How can a binder cover a surface where greasy side chains lie among charged and polar ones? This site on an SH3 domain protein from Anaerococcus poses that problem: its strands display isoleucine, leucine and phenylalanine near aspartate, lysine and glutamine, whose polar groups need partners when buried.

Target sequence: MDIKIRQRTYRDEDNSFSPQLSYLIIEDTKMYSDKDKKSAVDNLDKGSIVKMIDPSDKDFALVDYNGNIGFVEKDVLKDF

Starting nanobody (VHH): EVQLVESGGGLVQAGGSLRLSCVASGIDVEKSNLAWYRQPPGNERDWVATIYGNLKFYADSVKGRFTVSRDNAKNTLYLQMNSLEPEDTATYYCWDIRRDIWGQGTLVTVSS

This is the structural model for those sequences.
């Protein structure tokens, strides 16, 4: 690829997240259609791998899980 | 081979509108999760918008002003940008999320 796009690192309180990287779900959690815990639309199991799309919000990240896009809480995401 | 080619960038005055295109080959836009990102001059790349089936997701900074869409017959992803602000000045890229493939970018300059 002739284009290298600099990735922004977004620091949350204890974590650093980058778009385009993959993250591990460290406990069973929900996927949401909005940045709101009332908007749950699916479940994600501990051990799932997601691709980061937008980590900029302090509480929720927009991710791709096996082609399904939605928000997950940042507290359950970890580098691997 | 999969390719994404952006176009439609240019110089526009604040308050104006532009429509960006991302023409895909080697994939079906209809069946792909695609996103727009932008890189302001001298800064890092930021997410703008993502399309997923019939759902559309937007960064807070563009919500209400930008609309992502696709034309499956032309195998093209669009970004309609309205009410443009100088802070929207950036090179805009489309990204195939699952394949991790980027286009070459198209420059948008918004003058005050």
């Amino acid at each position: 690829m002739d284009i290298k796009i600099r990735q922004r690192t977004y620091r949350d309180e204890d974590n650093s997240f980058s778009p385009q990287l993959s993250y591990l779900i460290i406990e069973d959690t929900k996927m949401y259609s909005d940045k709101d815990k009332k908007s749950a639309v699916d479940n994600l199991d501990k051990g799932s791998i997601v691709k980061m799309i937008d980590p900029s919000d302090k509480d929720f990240a927009l991710v791709d899980y096996n082609g399904n896009i939605g928000f997950v809480e940042k507290d359950v995401l970890k580098d691997f | 081979e999969v390719q994404l080619v952006e176009s439609g960038g240019g110089l526009v005055q604040a308050g104006g509108s532009l429509r960006l295109s991302c023409v895909a080959s080697g994939i079906d836009v209809e069946k792909s999760n695609l996103a727009w990102y932008r890189q302001p001059p001298g800064n890092e790349r930021d997410w703008v918008a993502t399309i997923y089936g019939n759902l559309k997701f937007y960064a807070d900074s563009v919500k209400g002003r930008f609309t992502v869409s696709r034309d499956n017959a032309k195998n093209t992803l669009y970004l309609q940008m309205n009410s443009l602000e100088p802070e929207d000045t950036a090179t805009y890229y489309c990204w195939d999320i699952r394949r991790d493939i980027w286009g070459q970018g198209t420059l948008v300059t918004v003058s005050s």

Numbering runs sequentially along each chain, not by an antibody scheme. Every structure here is modeled, and every verdict on binding is predicted from such a model, not measured. Each step mutates the best design so far and is compared with it.

## Step 1: T50Y

What happens when a small threonine in the binder's CDR2 becomes tyrosine?

Prediction: T50Y is strongly disfavored by the calculation. T50 only grazes target I53, L62 and I69, and the variant has no reliable pose. The ring may be too large for the space over these residues.

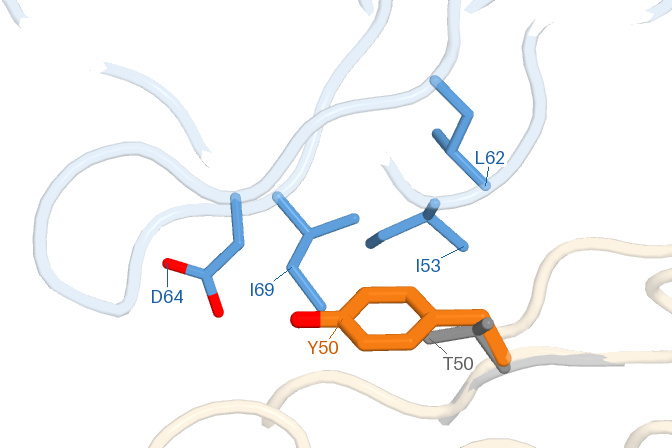
T50Y overlaid on the earlier pose, with the old side chain gray, the new one orange, and target I53, L62, D64 and I69 blue. Each close-up shows one of several predicted models, with close polar atoms joined by dashes; the text follows the consensus of the predictions, so the two can differ.

## Step 2: N33Q

Does lengthening a CDR1 amide by one carbon matter?

Prediction: N33Q ranks far worse. N33 hydrogen-bonds to target D64 and the G67 backbone while resting against I69. The variant cannot be placed confidently, which suggests that these bonds depend on the shorter reach.

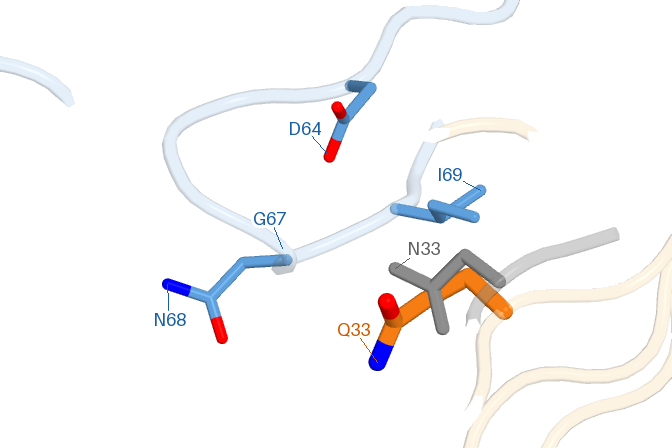
N33Q beside target D64, G67, N68 and I69.

## Step 3: D100G

What follows from removing an acidic side chain in CDR3?

Prediction: D100G is predicted to weaken binding greatly. D100 lies against target Q20 and hydrogen-bonds to it. Glycine has no side chain to do either and may loosen the loop, though the variant's pose is too uncertain to tell.

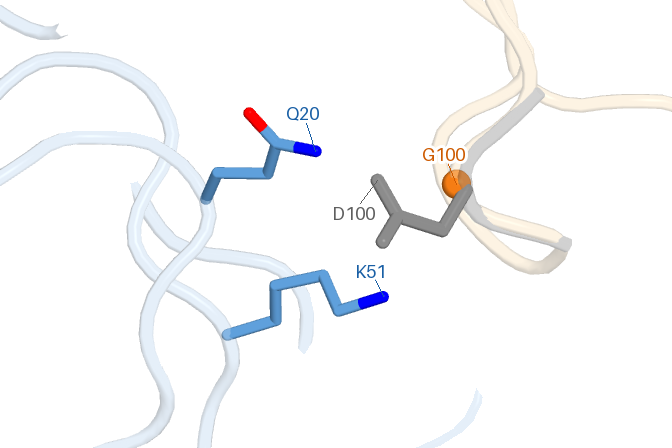
D100G overlaid on the earlier pose, near target Q20 and K51.

## Step 4: R98K

How does lysine compare with arginine in CDR3?

Prediction: The calculation heavily disfavors R98K. R98 forms a salt bridge with target D64, whereas the lysine variant yields no dependable pose. Positive charge alone seems insufficient, and arginine's reach or broad guanidinium group may matter.

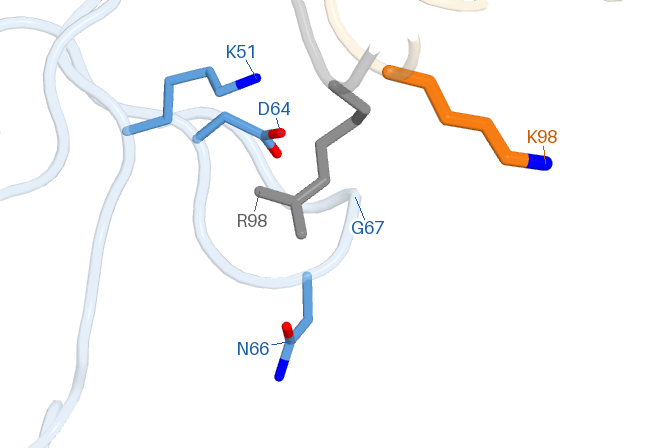
R98K near target K51, D64, N66 and G67.

## Step 5: Y52G and R98F

What if CDR2 loses an aromatic ring while CDR3 gains one?

Prediction: Y52G with R98F ranks about the same and is not kept. Y52 hydrogen-bonds to target N68 and leans on N68 and I69, while G52 merely brushes I69. F98 gives up the salt bridge to target D64 without finding a steady partner, and binder E44 and R45 lose some packing. The mutations could each be neutral or could cancel.

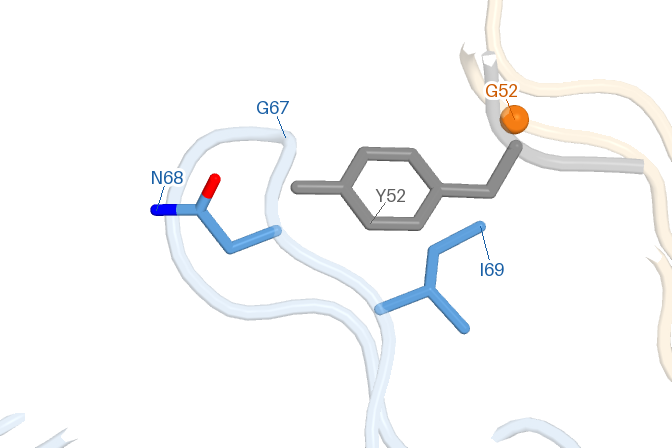
Y52G beside target G67, N68 and I69.

## Step 6: I51L

Does moving a side-chain branch in CDR2 make a difference?

Prediction: I51L leaves the ranking essentially unchanged, and I51 stays. Neither residue makes lasting contact with the target, which plausibly explains the indifference, although binder R45 loses its packing against target Q7.

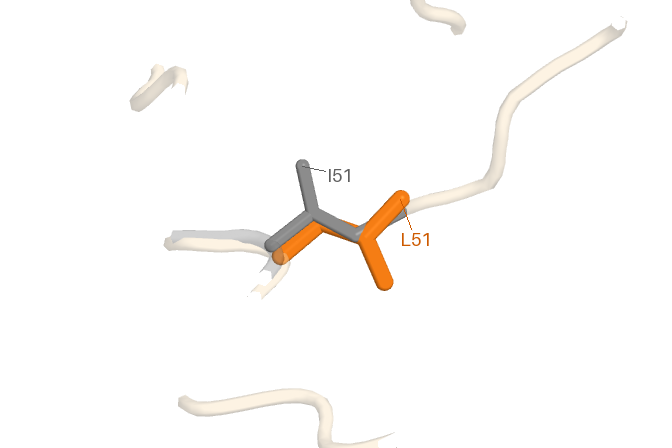
I51L, with no target residue close enough to be drawn.

## Step 7: T50M

How does flexible methionine fare at binder position 50?

Prediction: T50M is predicted to destabilize the complex severely. Threonine's light touch on target I53, L62 and I69 gives way to an unresolved pose. As with tyrosine, size may be the obstacle.

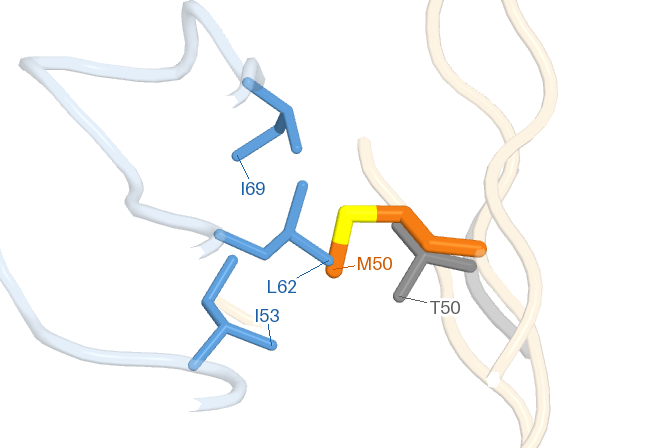
T50M near target I53, L62 and I69.

## Step 8: T50A and I97A

What comes of placing alanine in both CDR2 and CDR3?

Prediction: Together, T50A and I97A rank far worse. Binder I97 nestles against target I53 and D64, with a backbone hydrogen bond to K51, while T50 skims the hydrophobic patch. Trimming both may leave gaps, but no trustworthy pose emerges and neither mutation can be blamed alone.

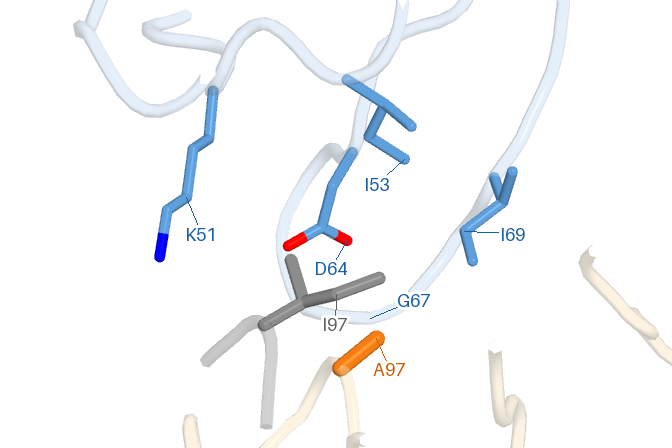
I97A among target K51, I53, D64 and I69.

## Step 9: F57D

What does exchanging a CDR2 phenylalanine for aspartate do?

Prediction: F57D is predicted to weaken binding sharply. F57 covers target L62, I69 and F71, and the variant finds no convincing pose. A carboxylate probably suits this patch poorly because it would shed water without gaining a polar partner.

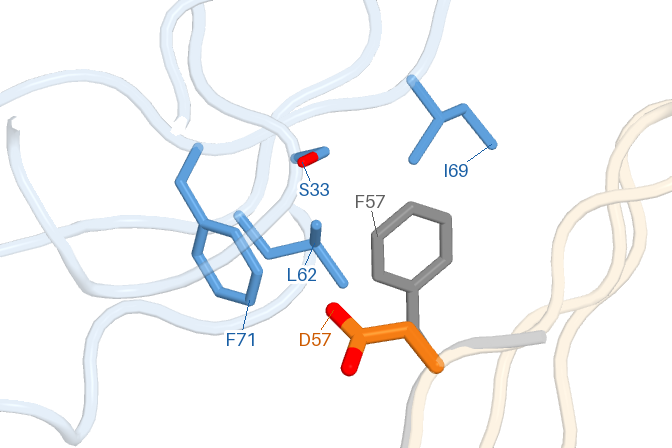
F57D overlaid on the earlier pose, near target S33, L62, I69 and F71.

## Step 10: T50S

What if binder position 50 keeps its hydroxyl but drops its methyl?

Prediction: T50S is strongly disfavored, and its pose is uncertain. Threonine's faint contacts with target I53, L62 and I69 hardly explain so large an effect. Since larger and smaller residues both fare badly, its compact, branched shape may be what counts.

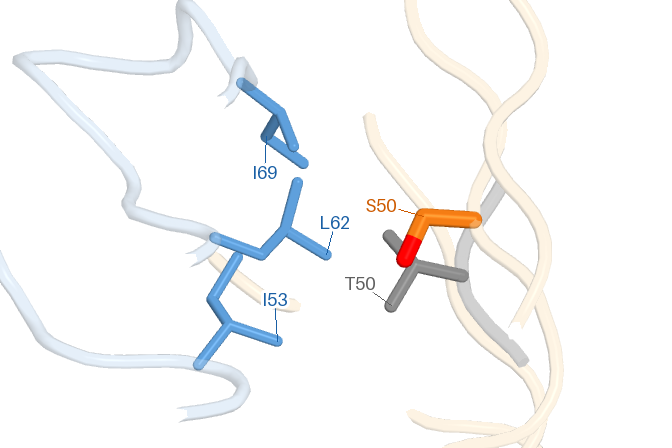
T50S near target I53, L62 and I69.

## Step 11: I97K

How does the complex respond to lysine at this CDR3 position?

Prediction: I97K ranks far worse. Isoleucine fits against target I53 and D64, while the lysine variant cannot be reliably positioned. A long, charged chain may be a poor substitute for that compact packing, even with an acid nearby.

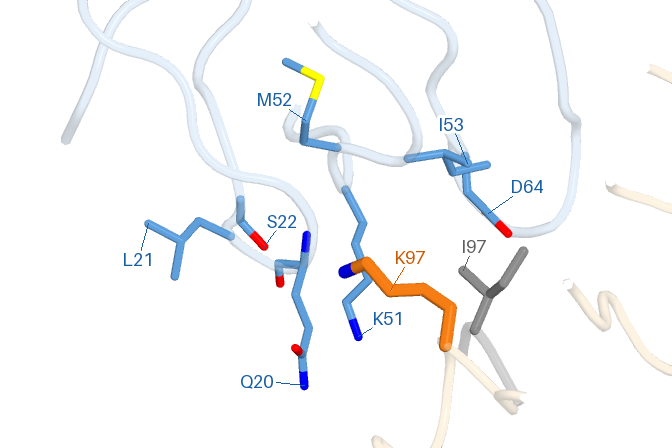
I97K overlaid on the earlier pose, with target residues including K51, I53 and D64.

## Step 12: E30S and R98S

What happens when serines replace charged residues in CDR1 and CDR3?

Prediction: The calculation disfavors E30S with R98S. Binder E30 has no persistent target contact, whereas R98 pairs with target D64. Losing that salt bridge is a plausible cause, but the pose is unreliable and the two effects are not separated.

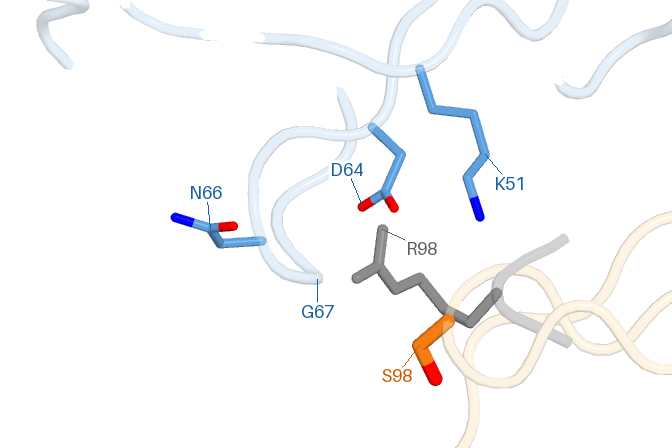
R98S near target K51, D64, N66 and G67.

## Step 13: Y52G

What does this CDR2 glycine do on its own?

Prediction: Y52G is favored by the calculation and gives the new best design so far. Tyrosine's hydrogen bond and packing with target N68 disappear, leaving a glancing contact with I69. Binder R98 gains packing against target D64, while binder E44 and R45 lose some elsewhere. These contacts do not readily explain the gain, though glycine may relieve crowding or backbone strain. In step 5, R98F apparently cancels this benefit.

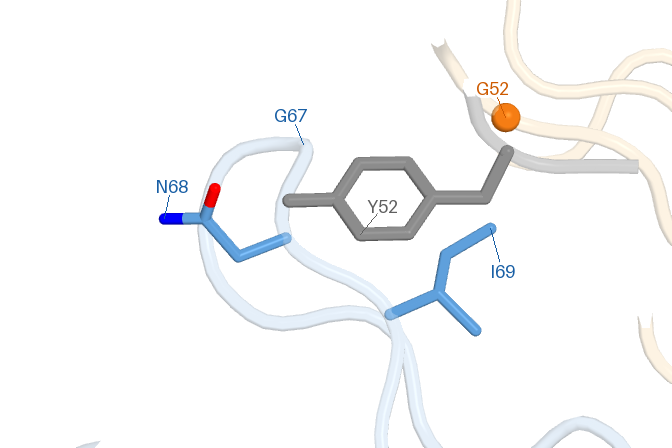
Y52G beside target G67, N68 and I69.

## Step 14: R98E

What is the effect of reversing the charge at binder position 98?

Prediction: R98E is predicted to destabilize the complex. In the best design so far, arginine rests against target D64 and N66. Glutamate instead brings a negative charge close to D64, probably causing repulsion, although step 4 suggests that charge is only part of the story.

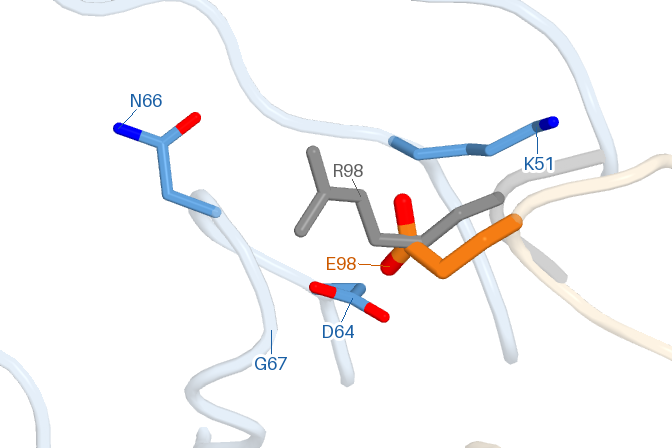
R98E near target K51, D64, N66 and G67.

## Step 15: L55R and K56T

How do arginine and threonine fare at neighboring CDR2 positions?

Prediction: L55R with K56T is predicted to strengthen binding, and both are carried forward. L55 scarcely reaches target I69, whereas R55 hydrogen-bonds to its backbone. Binder position 56 has no steady contact before or after. Binder R45 regains packing on target I5, and binder R98 loses its packing on target D64. The new hydrogen bond may drive the gain, but neither mutation is tested alone.

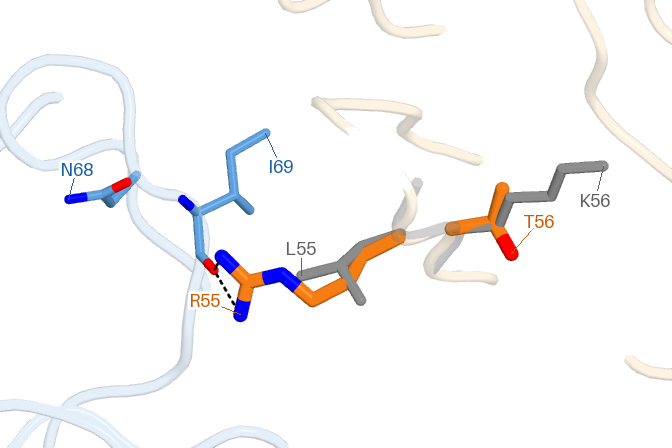
L55R and K56T near target N68 and I69, with the old binder overlaid on the new pose.

## Step 16: T50V

What if a methyl replaces the hydroxyl of binder T50?

Prediction: T50V ranks better and joins the best design so far. Threonine by now sits against target I69, and valine does the same. It probably benefits from keeping the branched shape while offering a wholly nonpolar surface to a nonpolar neighbor.

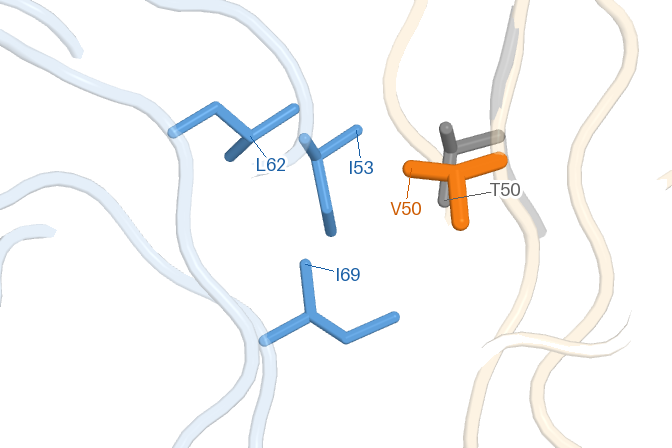
T50V near target I53, L62 and I69.

## Step 17: I97R

How does arginine compare with isoleucine at binder position 97?

Prediction: I97R is predicted to weaken binding. A salt bridge to target D64 replaces the backbone bond to K51 and the packing on K51, I53 and D64. The pose shifts, adding contacts for binder R45, D46 and V50. However, binder N33 loses its hold on target D64 and I69, and binder Y37 its bond to the target I53 backbone. The losses seem to outweigh the gains.

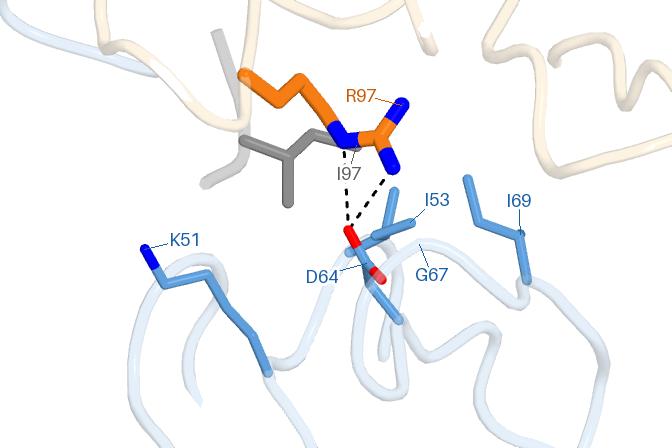
I97R among target K51, I53, D64 and I69.

## Step 18: I97F

What does an aromatic ring do at the same position?

Prediction: I97F is heavily disfavored by the calculation. Phenylalanine still touches target I53 and D64, but loses isoleucine's packing and backbone hydrogen bond with K51. Shape appears to matter here as well as hydrophobicity.

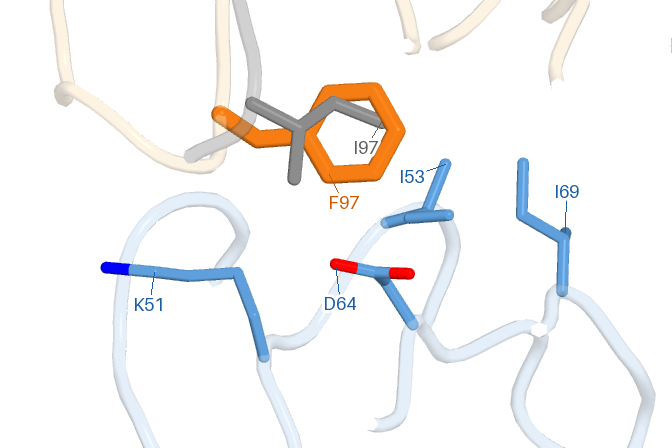
I97F among target K51, I53, D64 and I69.

## Step 19: V50M and I51F

What results from enlarging two adjacent hydrophobic residues in CDR2?

Prediction: V50M with I51F ranks far worse. M50 reaches target I53 as well as I69, while F51 loses isoleucine's faint touch on I69. The pose moves, separating binder R55 from target V41 and undoing the packing of binder I97 on target K51. Crowding by methionine would agree with step 7, though I51F may contribute.

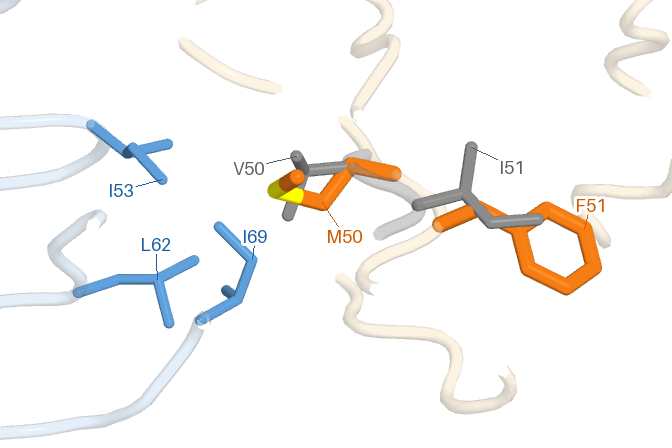
V50M and I51F near target I53, L62 and I69.

## What the target wants

The best design overall comes from step 16 and carries T50V, Y52G, L55R and K56T. It ranks far better than the start, and its interface is predicted with confidence.

Final sequence: EVQLVESGGGLVQAGGSLRLSCVASGIDVEKSNLAWYRQPPGNERDWVAVIGGNRTFYADSVKGRFTVSRDNAKNTLYLQMNSLEPEDTATYYCWDIRRDIWGQGTLVTVSS

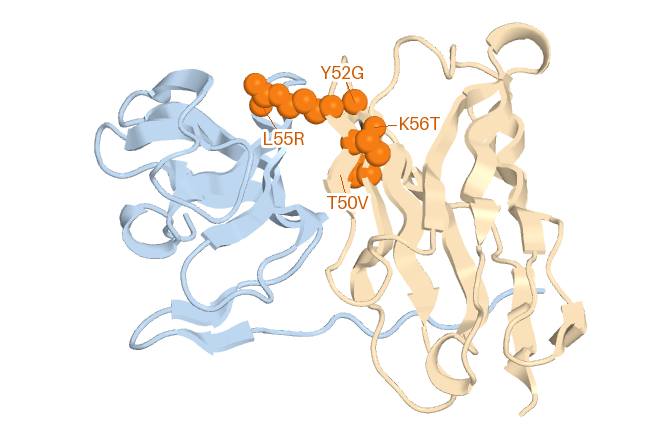
The final complex, with the target pale blue, the binder pale orange and the side chains that differ from the start as orange spheres.

The predictions favor closely fitted nonpolar cover for target I53, L62, I69 and F71, supplied by binder W47, V50, F57 and I97. Positions 50 and 97 do best with compact, branched side chains, and 57 with its ring. Nearby, they favor a short amide at binder position 33, glycine at 52, and R55, which reaches the target backbone, together with T56. Binder R98 and D100 outrank their tested replacements, although neither shows a steady contact in the final model.

Much of the modeled interface rests on residues never mutated here. Binder E44 and D46 form salt bridges with target R8, as binder D60 does with target K35, while binder Y37, R45, W95 and W102 gather around target Q20.

The calculations disfavor enlarging or shrinking binder position 50, putting positive charge or a ring at 97, placing an acid at 57 or 98, and lengthening 33. Against this target, an added contact is not predicted to help when it displaces the pose and the contacts already in place.